# A nanobody against a bacterial YdhG-like protein

The binder covers a patch of a bacterial YdhG-like domain-containing protein where strands present mostly hydrophobic side chains. Loops around them add tyrosines and charged residues.

Target sequence: MAASVFEDKATMPDDKMLAKALGKSNRLWQEIKKHLKAEYGELIEEWKFYGQKSGWILKTLLKKRNLFFFIPLKGSFHVSFVFGEKAVAAVEKSGLPKELITELKNARKYAEGRGLRIDVKNSADLEHIKKLVGIKVNN

Starting nanobody: EVQLVESGGGLVQPGGSLTLSCAASGFDSDDYSMAWYRQAPGKKRELVAFISSSGRTEYMDSVKGRFTISRDNAKNSVYLQMNSLRAEDTAVYYCAAVLFDFEPYSWGQGTLVTVSS

Computed backbone of the complex, before any changes:
């Protein structure tokens, strides 16, 4: 799995550090945040250090429910979801790309669900993220 | 740095019980899941039991009803209570930390459980 660009446990990321690391991708990250606030209201964001191999990762919650994780990289980022069986079924019927659906269905099962990780590069990816968040919220 | 230290393994007769313990350190929070895996000689390492950060559990079918995983967040510890032990439970048992991507992220060194008359 890709490690966060922020590897120093002693230094929690801030907005300036994030914007610098993401470069042009920062617009996409901020568009996701703007959409979520408009659709779902107040969100909780928590930077968490997940050890030296993973680094700092941003956990995003709606009230107490974990929606997804932002994983900042150099010039890009990933978004990581955990879906239970109801949500997996909803993703199958969603019209998302077959490659994403197949990845999710083949993912290892845990008690909490299956993981799906999206490399966010462009506007099409944003539309996928918006749909996936909706599925997570409703399932 | 995350460190996981297992204890409690040993030799036990069939039908007996053991409690395995795993002490975790180096986490900044309790935002991780814990699992026990085991590996018998000549076999692949397999998931035995899982407990999420919220306390939800999952067990492999052959240990359901016999094994109980639990955690004590105040002590950053995870336990595996193993009852009604069988020869097939003989293996090295590993504690593992599992993060948001469900892959074991950190491993202990293992503790040997031998079930033999």
């Amino acid at each position: 799995m890709a490690a966060s660009v922020f590897e120093d446990k002693a230094t929690m990321p801030d907005d300036k550090m994030l914007a610098k690391a993401l470069g042009k991708s920062n617009r996409l990250w901020q568009e996701i945040k703007k959409h979520l606030k408009a659709e779902y209201g107040e969100l909780i964001e928590e930077w968490k250090f997940y050890g030296q191999k993973s680094g700092w990762i941003l956990k995003t919650l709606l009230k107490k429910r974990n929606l997804f994780f932002f994983i900042p990289l150099k010039g890009s980022f990933h978004v990581s979801f955990v879906f239970g069986e109801k949500a997996v079924a909803a993703v199958e019927k969603s019209g998302l790309p077959k490659e994403l659906i197949t990845e999710l269905k083949n993912a290892r099962k845990y008690a909490e669900g299956r993981g799906l990780r999206i490399d966010v590069k462009n506007s099409a990816d944003l539309e996928h993220i918006k749909k996936l968040v909706g599925i997570k919220v409703n399932n | 740095e995350v460190q996981l230290v297992e204890s409690g393994g040993g030799l036990v007769q069939p039908g007996g019980s053991l409690t395995l313990s795993c002490a975790a350190s180096g986490f900044d929070s309790d935002d991780y899941s814990m699992a026990w895996y085991r590996q018998a000689p000549g076999k692949k390492r397999e998931l035995v039991a899982f407990i999420s950060s919220s306390g939800r559990t999952e067990y492999m079918d052959s240990v359901k009803g016999r094994f109980t995983i639990s955690r004590d967040n105040a002590k950053n510890s995870v336990y595996l209570q193993m009852n009604s032990l069988r020869a097939e439970d003989t293996a090295v048992y590993y504690c593992a930390a599992v993060l948001f991507d469900f892959e074991p992220y950190s491993w202990g060194q293992g503790t040997l459980v031998t079930v033999s008359s």

All structures and binding outcomes here are computed, and none has been checked by experiment. Numbering runs sequentially along each chain and follows no antibody scheme.

The target's strands carry Ile57, Phe69, Ile71, Ser80, Val82 and Arg117. One of its loops includes Tyr50 to Ser54, and another Arg108 to Glu112. Mutations are always in the binder, whose binding loops are CDR1, CDR2 and CDR3. Each step builds on the best design so far and is compared with it. The starting design has no reliable modelled position on the target.

## The binder's three loops

Step 1. What are Gly26 to Met, Phe50 to Arg, Ser52 to Pro and Phe100 to Leu together likely to do to binding?

Prediction: Likely diminish it. The mutations span all three loops, adding a charge, restricting the backbone and removing aromatic rings. Neither design docks convincingly, so no single mutation can be blamed.

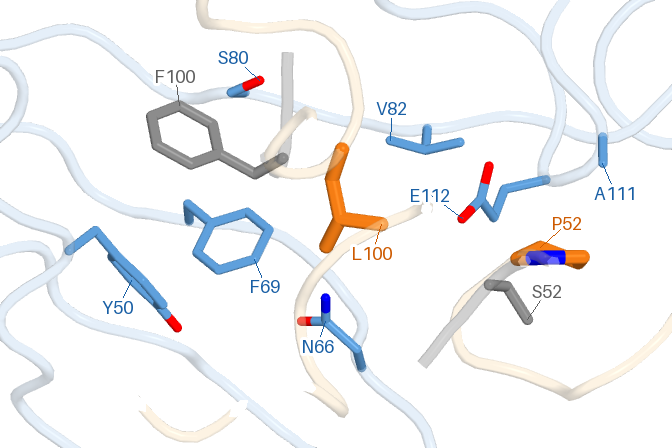
Phe100 to Leu and Ser52 to Pro near target Tyr50, Phe69 and Glu112, with old side chains gray, new ones orange and target residues blue. These views use one predicted model apiece and draw its polar contacts as dashes; the discussion ignores those that don't recur across predictions.

Step 2. Could Glu58 to His with Phe100 to Asn weaken the interaction?

Prediction: Yes, it likely does. CDR2 loses a negative charge, and CDR3 trades a hydrophobic ring for a small amide. Either could matter, but there are no dependable contacts to consult.

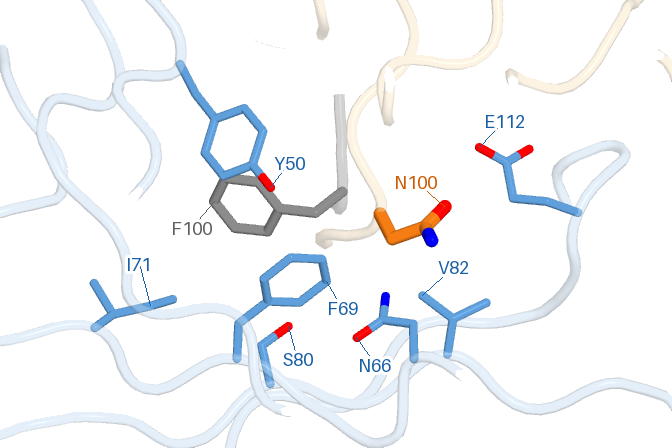
Phe100 to Asn, with target Tyr50, Phe69, Ile71 and Ser80.

Step 3. Would the Tyr105 to Asp variant bind more weakly than the best design so far, or more strongly?

Prediction: More weakly, most likely. A large aromatic residue in CDR3 becomes a short acid. The charge may be unwelcome, although the placement is too uncertain to show why.

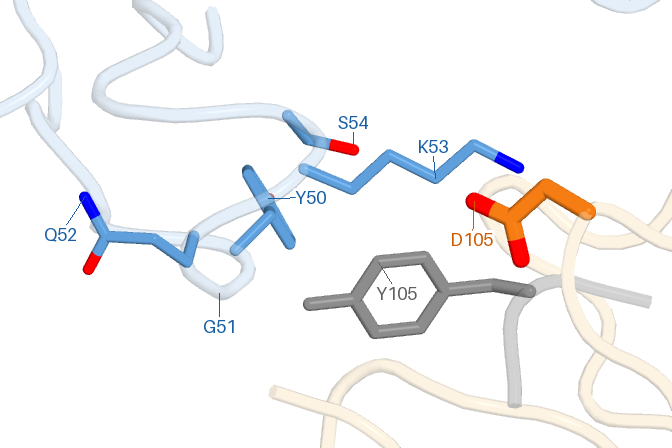
Tyr105 to Asp beside the target loop from Tyr50 to Ser54.

Step 4. Would Asp31 to Tyr hurt the binder's grip?

Prediction: Yes, it should weaken binding. CDR1 exchanges a small acid for a bulky ring. Without a settled pose, the effects of charge and size cannot be separated.

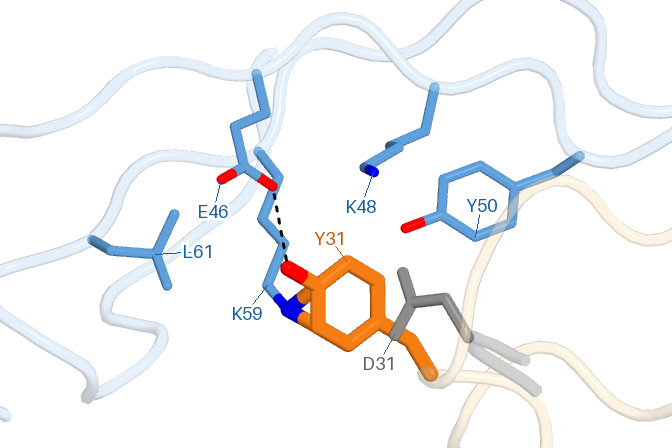
Asp31 to Tyr, with target Lys48, Tyr50 and Lys59.

Step 5. Are Arg56 to Ile and Phe100 to Leu likely to make the binder stickier?

Prediction: No, likely less sticky. Branched hydrocarbon side chains replace a positive charge in CDR2 and a ring in CDR3. Contacts remain unresolved, and position 100 has again changed only in company.

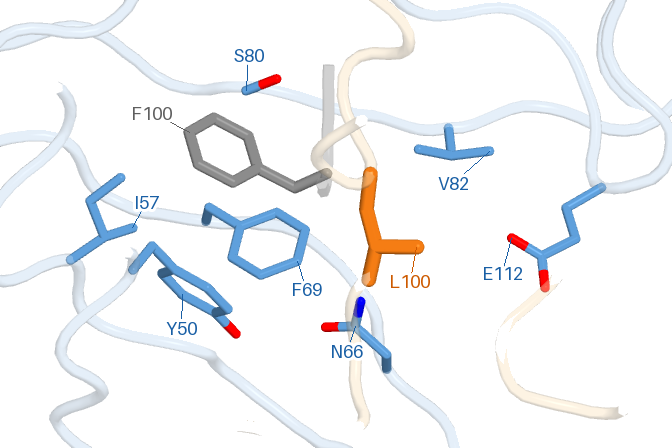
Phe100 to Leu, with target Tyr50, Ile57, Phe69 and Val82.

Step 6. What is the call on Leu99 to Thr: keep, cut or indifferent?

Prediction: Indifferent; computed binding is flat. This CDR3 position tolerates a smaller, more polar residue, but the binder still finds no clear seat. Leu99 stays.

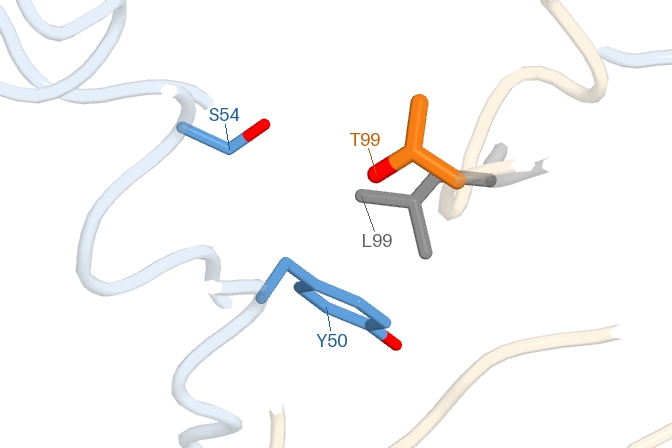
Leu99 to Thr, with target Tyr50 and Ser54.

Step 7. What are Ser29 to Asp, Ser53 to Tyr, Phe100 to Val and Phe102 to Lys likely to do to binding?

Prediction: Likely diminish it. Alongside the CDR1 and CDR2 changes, CDR3 loses both phenylalanines. Lost hydrophobic surface is a plausible cause, though no trustworthy pose supports it.

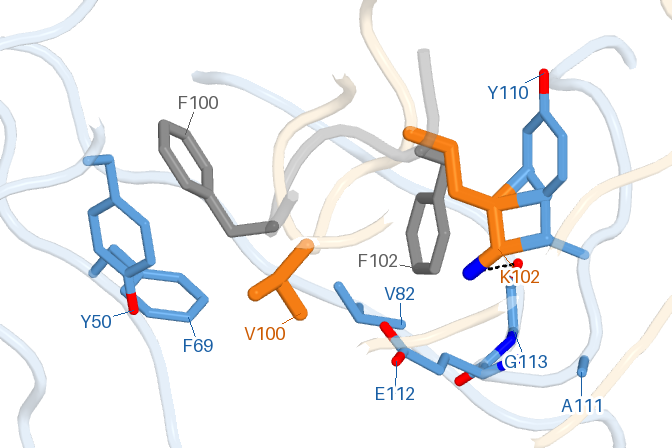
Phe102 to Lys and Phe100 to Val, with target Phe69, Val82 and Tyr110.

Step 8. Could Ser29 to Ile with Phe102 to Leu weaken the interaction?

Prediction: Yes, it likely weakens it. CDR1 gains a hydrophobic side chain while CDR3 gives up a ring, and the docking is too doubtful to say which matters. The starting design remains the best so far.

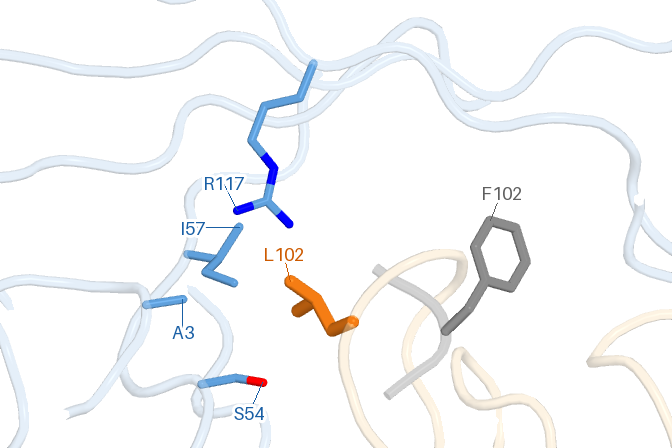
Phe102 to Leu, with the old binder laid onto the new pose near target Ser54, Ile57 and Arg117.

## The target's loops and the strands between them

Step 9. Would the Phe50 to Asn variant bind more weakly than the best design so far, or more strongly?

Prediction: More strongly, most likely. The binder now takes a well-defined position, with Asn50 in CDR2 resting against target Tyr110 and hydrogen bonding to the backbone of target Ala111. An amide can pair with exposed backbone as phenylalanine cannot, which may help settle this particular design. Asn50 is carried forward.

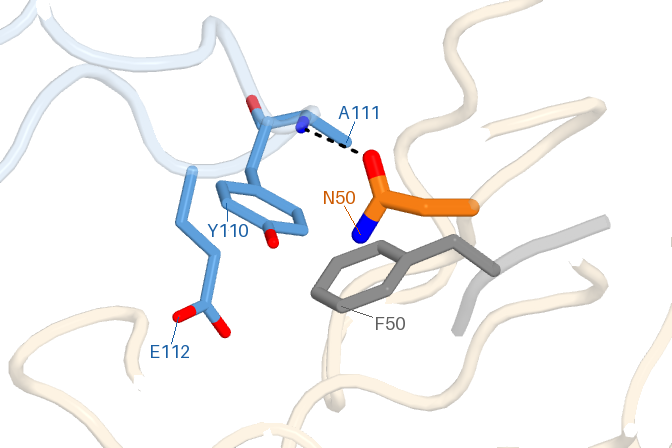
Phe50 to Asn, with target Tyr110, Ala111 and Glu112.

Step 10. Would Phe100 to Ile hurt the binder's grip?

Prediction: Yes, it should weaken binding. Phe100 nestles among target Tyr50, Ile57, Phe69, Ile71 and Ser80, and with isoleucine the pose becomes uncertain again. Both residues are hydrophobic, so this patch probably needs the reach and flat face of the ring. Phe100 stays.

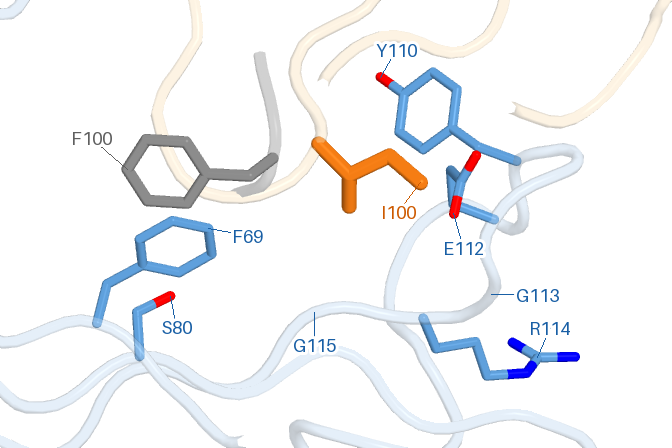
Phe100 to Ile, with target Phe69, Ser80 and Tyr110.

Step 11. Is Tyr105 to Asn likely to make the binder stickier?

Prediction: No, likely unchanged. Tyr105 lies against target Lys53 and hydrogen bonds to its backbone. Asn105 keeps the packing and bonds to target Ser54 instead, apparently an even trade. This hints that charge was the trouble in step 3, although that was a different background. Tyr105 is retained.

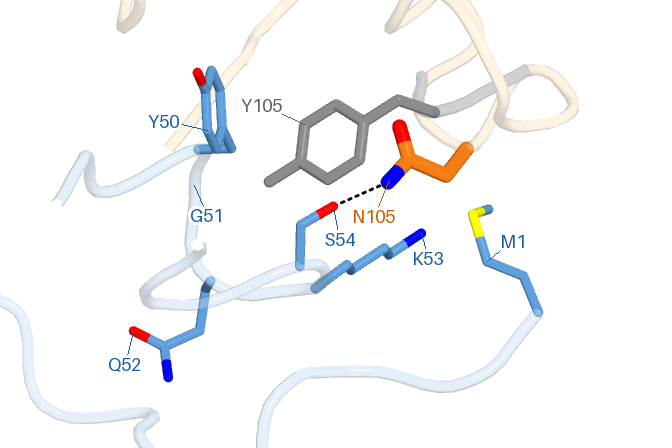
Tyr105 to Asn, with target Lys53 and Ser54.

Step 12. What is the call on Asp31 to Ser, Tyr32 to Phe, Thr57 to Ser and Phe100 to Asp: keep, cut or indifferent?

Prediction: Cut; computed binding is far worse. Beforehand, Asp31 forms salt bridges with target Lys48 and Lys59, Asp31 and Tyr32 hydrogen bond to target Tyr50, and Thr57 grazes target Ala111. Afterward, the binder cannot be placed reliably. Putting a charge where Phe100 meets the hydrophobic strands is a likely cause, but the other mutations may contribute.

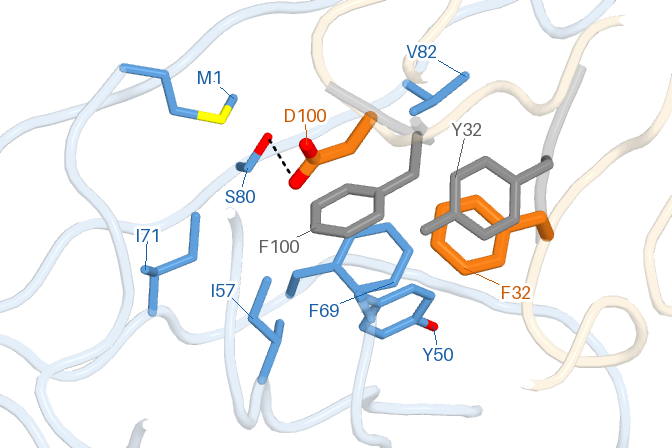
Phe100 to Asp and Tyr32 to Phe, with target Tyr50, Ile57, Phe69 and Ile71.

## Around target Ala111, Arg117 and Phe69

Step 13. What is Thr57 to Tyr likely to do to binding?

Prediction: Likely enhance it. Old and new side chains at this CDR2 position only brush target Ala111, so local contacts do not explain the gain. Elsewhere, binder Glu58 gains packing against target Tyr110, and binder Asp28 switches its salt bridge from target Lys48 to Lys9. A small shift in the binder's seating may be responsible. Tyr57 is carried forward.

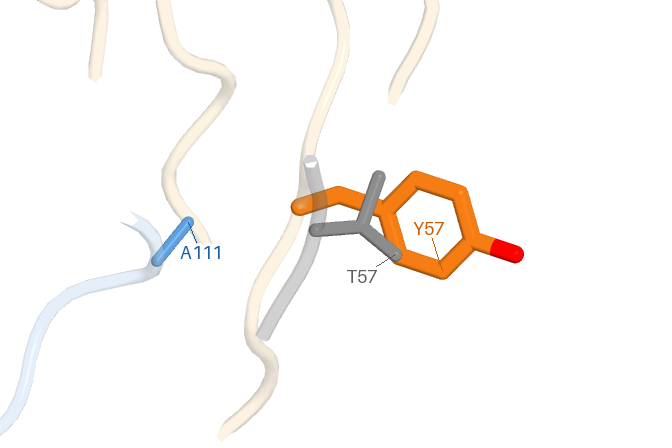
Thr57 to Tyr beside target Ala111.

Step 14. Could Glu103 to Arg weaken the interaction?

Prediction: Unlikely; it should stay similar. Glu103 in CDR3 makes only glancing contact with target Arg117. Arg103 brings a like charge close to that residue, while binder Tyr105 gains a hydrogen bond to the backbone of target Lys53. The effects may offset each other, or water may screen the repulsion. Glu103 stays.

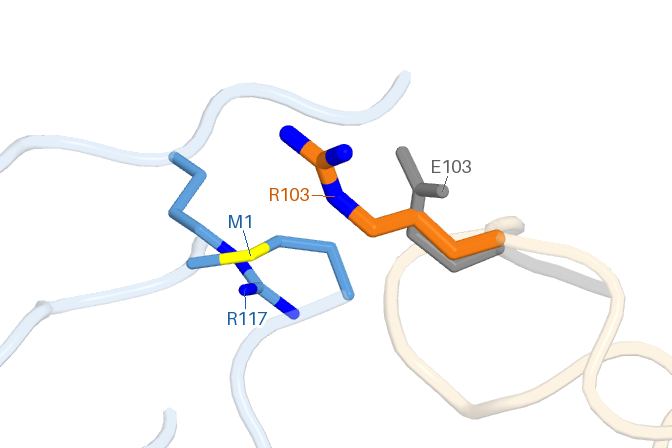
Glu103 to Arg, with target Met1 and Arg117.

Step 15. With Tyr57 in place, would the Phe100 to Ile variant bind more weakly or more strongly?

Prediction: More weakly, most likely. This time the pose holds, revealing what is lost. Ile100 still touches target Ile57 and Phe69 but no longer packs against Tyr50, Ile71 or Ser80. The smaller side chain appears to underfill the patch, in agreement with step 10, and Phe100 is kept.

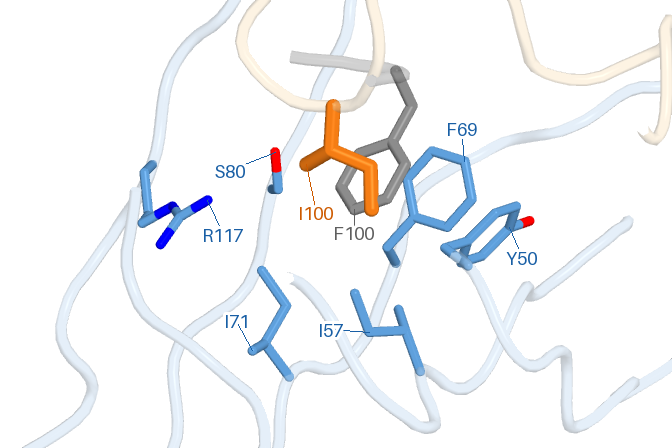
Phe100 to Ile, with target Tyr50, Ile57, Phe69, Ile71 and Ser80.

## Around target Tyr50 and Tyr110

Step 16. Would Tyr32 to Phe with Glu58 to Gln hurt the binder's grip?

Prediction: No, it should improve it. Phe32 in CDR1 loses tyrosine's hydrogen bond to the backbone of target Tyr50 but stays packed against that residue. Gln58 in CDR2 lies against target Tyr110 and Ala111, as the glutamate does.

Elsewhere, binder Ser29 gains contact with target Tyr50 and binder Asp31 with target Phe69, while the salt bridges from Asp28 to target Lys9 and from Asp31 to target Lys48 disappear. Less polar side chains may be easier to bury here, though neither mutation can take sole credit. Both are carried forward.

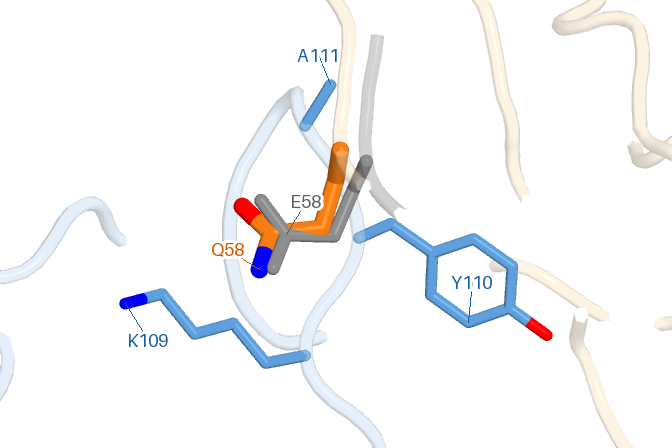
Glu58 to Gln, with target Lys109, Tyr110 and Ala111.

Step 17. Are Asp31 to Leu, Asn50 to Phe, Leu99 to Ile and Phe102 to Tyr likely to make the binder stickier?

Prediction: Yes, likely stickier. Leu31 keeps the packing against target Tyr50, giving up aspartate's hydrogen bond to it, the salt bridge with target Lys59 and contact with target Phe69. Ile99 leans on the same tyrosine as Leu99 does. The restored Phe50 covers target Tyr110 and Ala111 without asparagine's hydrogen bonds to Ala111 and Glu112, so those bonds appear dispensable in this background.

Tyr102 keeps phenylalanine's contacts with target Val82, Tyr110 and Gly115 and leaves the stretch from Glu112 to Arg114. It also meets and hydrogen bonds to target Ser80, a natural partner for a hydroxyl among hydrophobic neighbours. Binder Ser52, Ser54 and Arg56 now engage target Glu112, while binder Ser33 loses its bond to it and binder Leu47 parts from target Arg108. All four mutations are kept, and the gain belongs to the set.

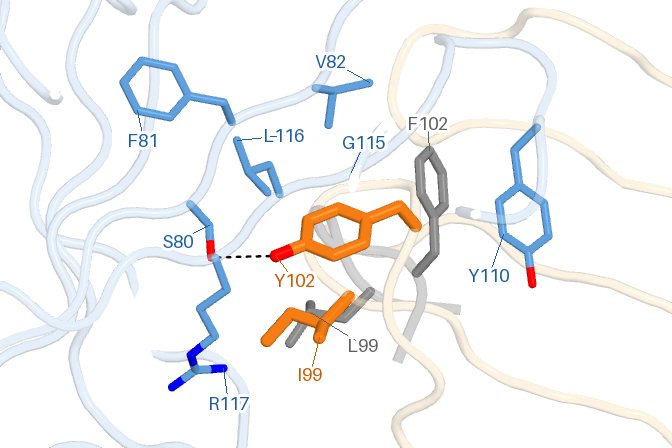
Phe102 to Tyr and Leu99 to Ile, with target Ser80, Val82, Tyr110 and Gly115.

## The whole interface

The best design overall comes from step 17. It has a confidently modelled interface and is predicted to bind far better than the start. It differs by Leu31, Phe32, Tyr57, Gln58, Ile99 and Tyr102.

Final sequence: EVQLVESGGGLVQPGGSLTLSCAASGFDSDLFSMAWYRQAPGKKRELVAFISSSGRYQYMDSVKGRFTISRDNAKNSVYLQMNSLRAEDTAVYYCAAVIFDYEPYSWGQGTLVTVSS

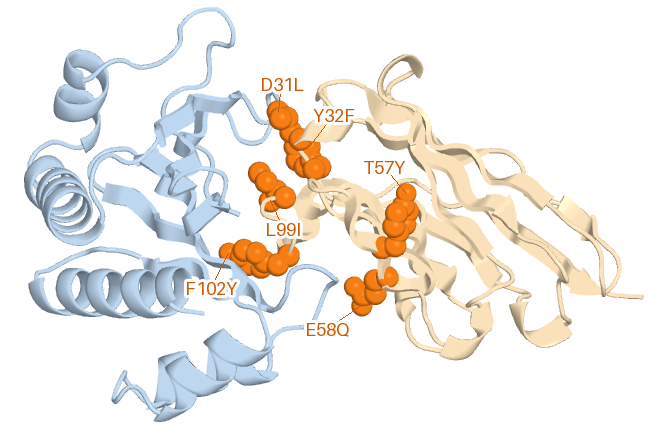
The final complex, with the target pale blue, the binder pale orange and side chains that differ from the start as orange spheres.

On the target's strands, the predictions favor aromatic residues from CDR3. The clearest case is binder Phe100, which covers target Ile57, Phe69, Ile71 and Ser80. Binder Tyr102 adds a ring against target Val82 and a hydrogen bond to Ser80, though it is never tested alone.

Around target Tyr50, the favored design places hydrophobic Leu31, Phe32 and Ile99. It meets target Tyr110 with Phe50, neutral Gln58 and the framework residues Tyr37 and Leu47, and answers target Glu112 with the hydroxyls of Ser52 and Ser54 and the positive charge of Arg56. Tyrosine is favored over threonine at binder position 57, apparently for an indirect reason.

Binder position 103 tolerates either charge, and position 105 accepts tyrosine or asparagine. The predictions argue against aspartate at 105 and tyrosine at 31, at least in the starting background, and most consistently against replacing Phe100 with a smaller or charged side chain.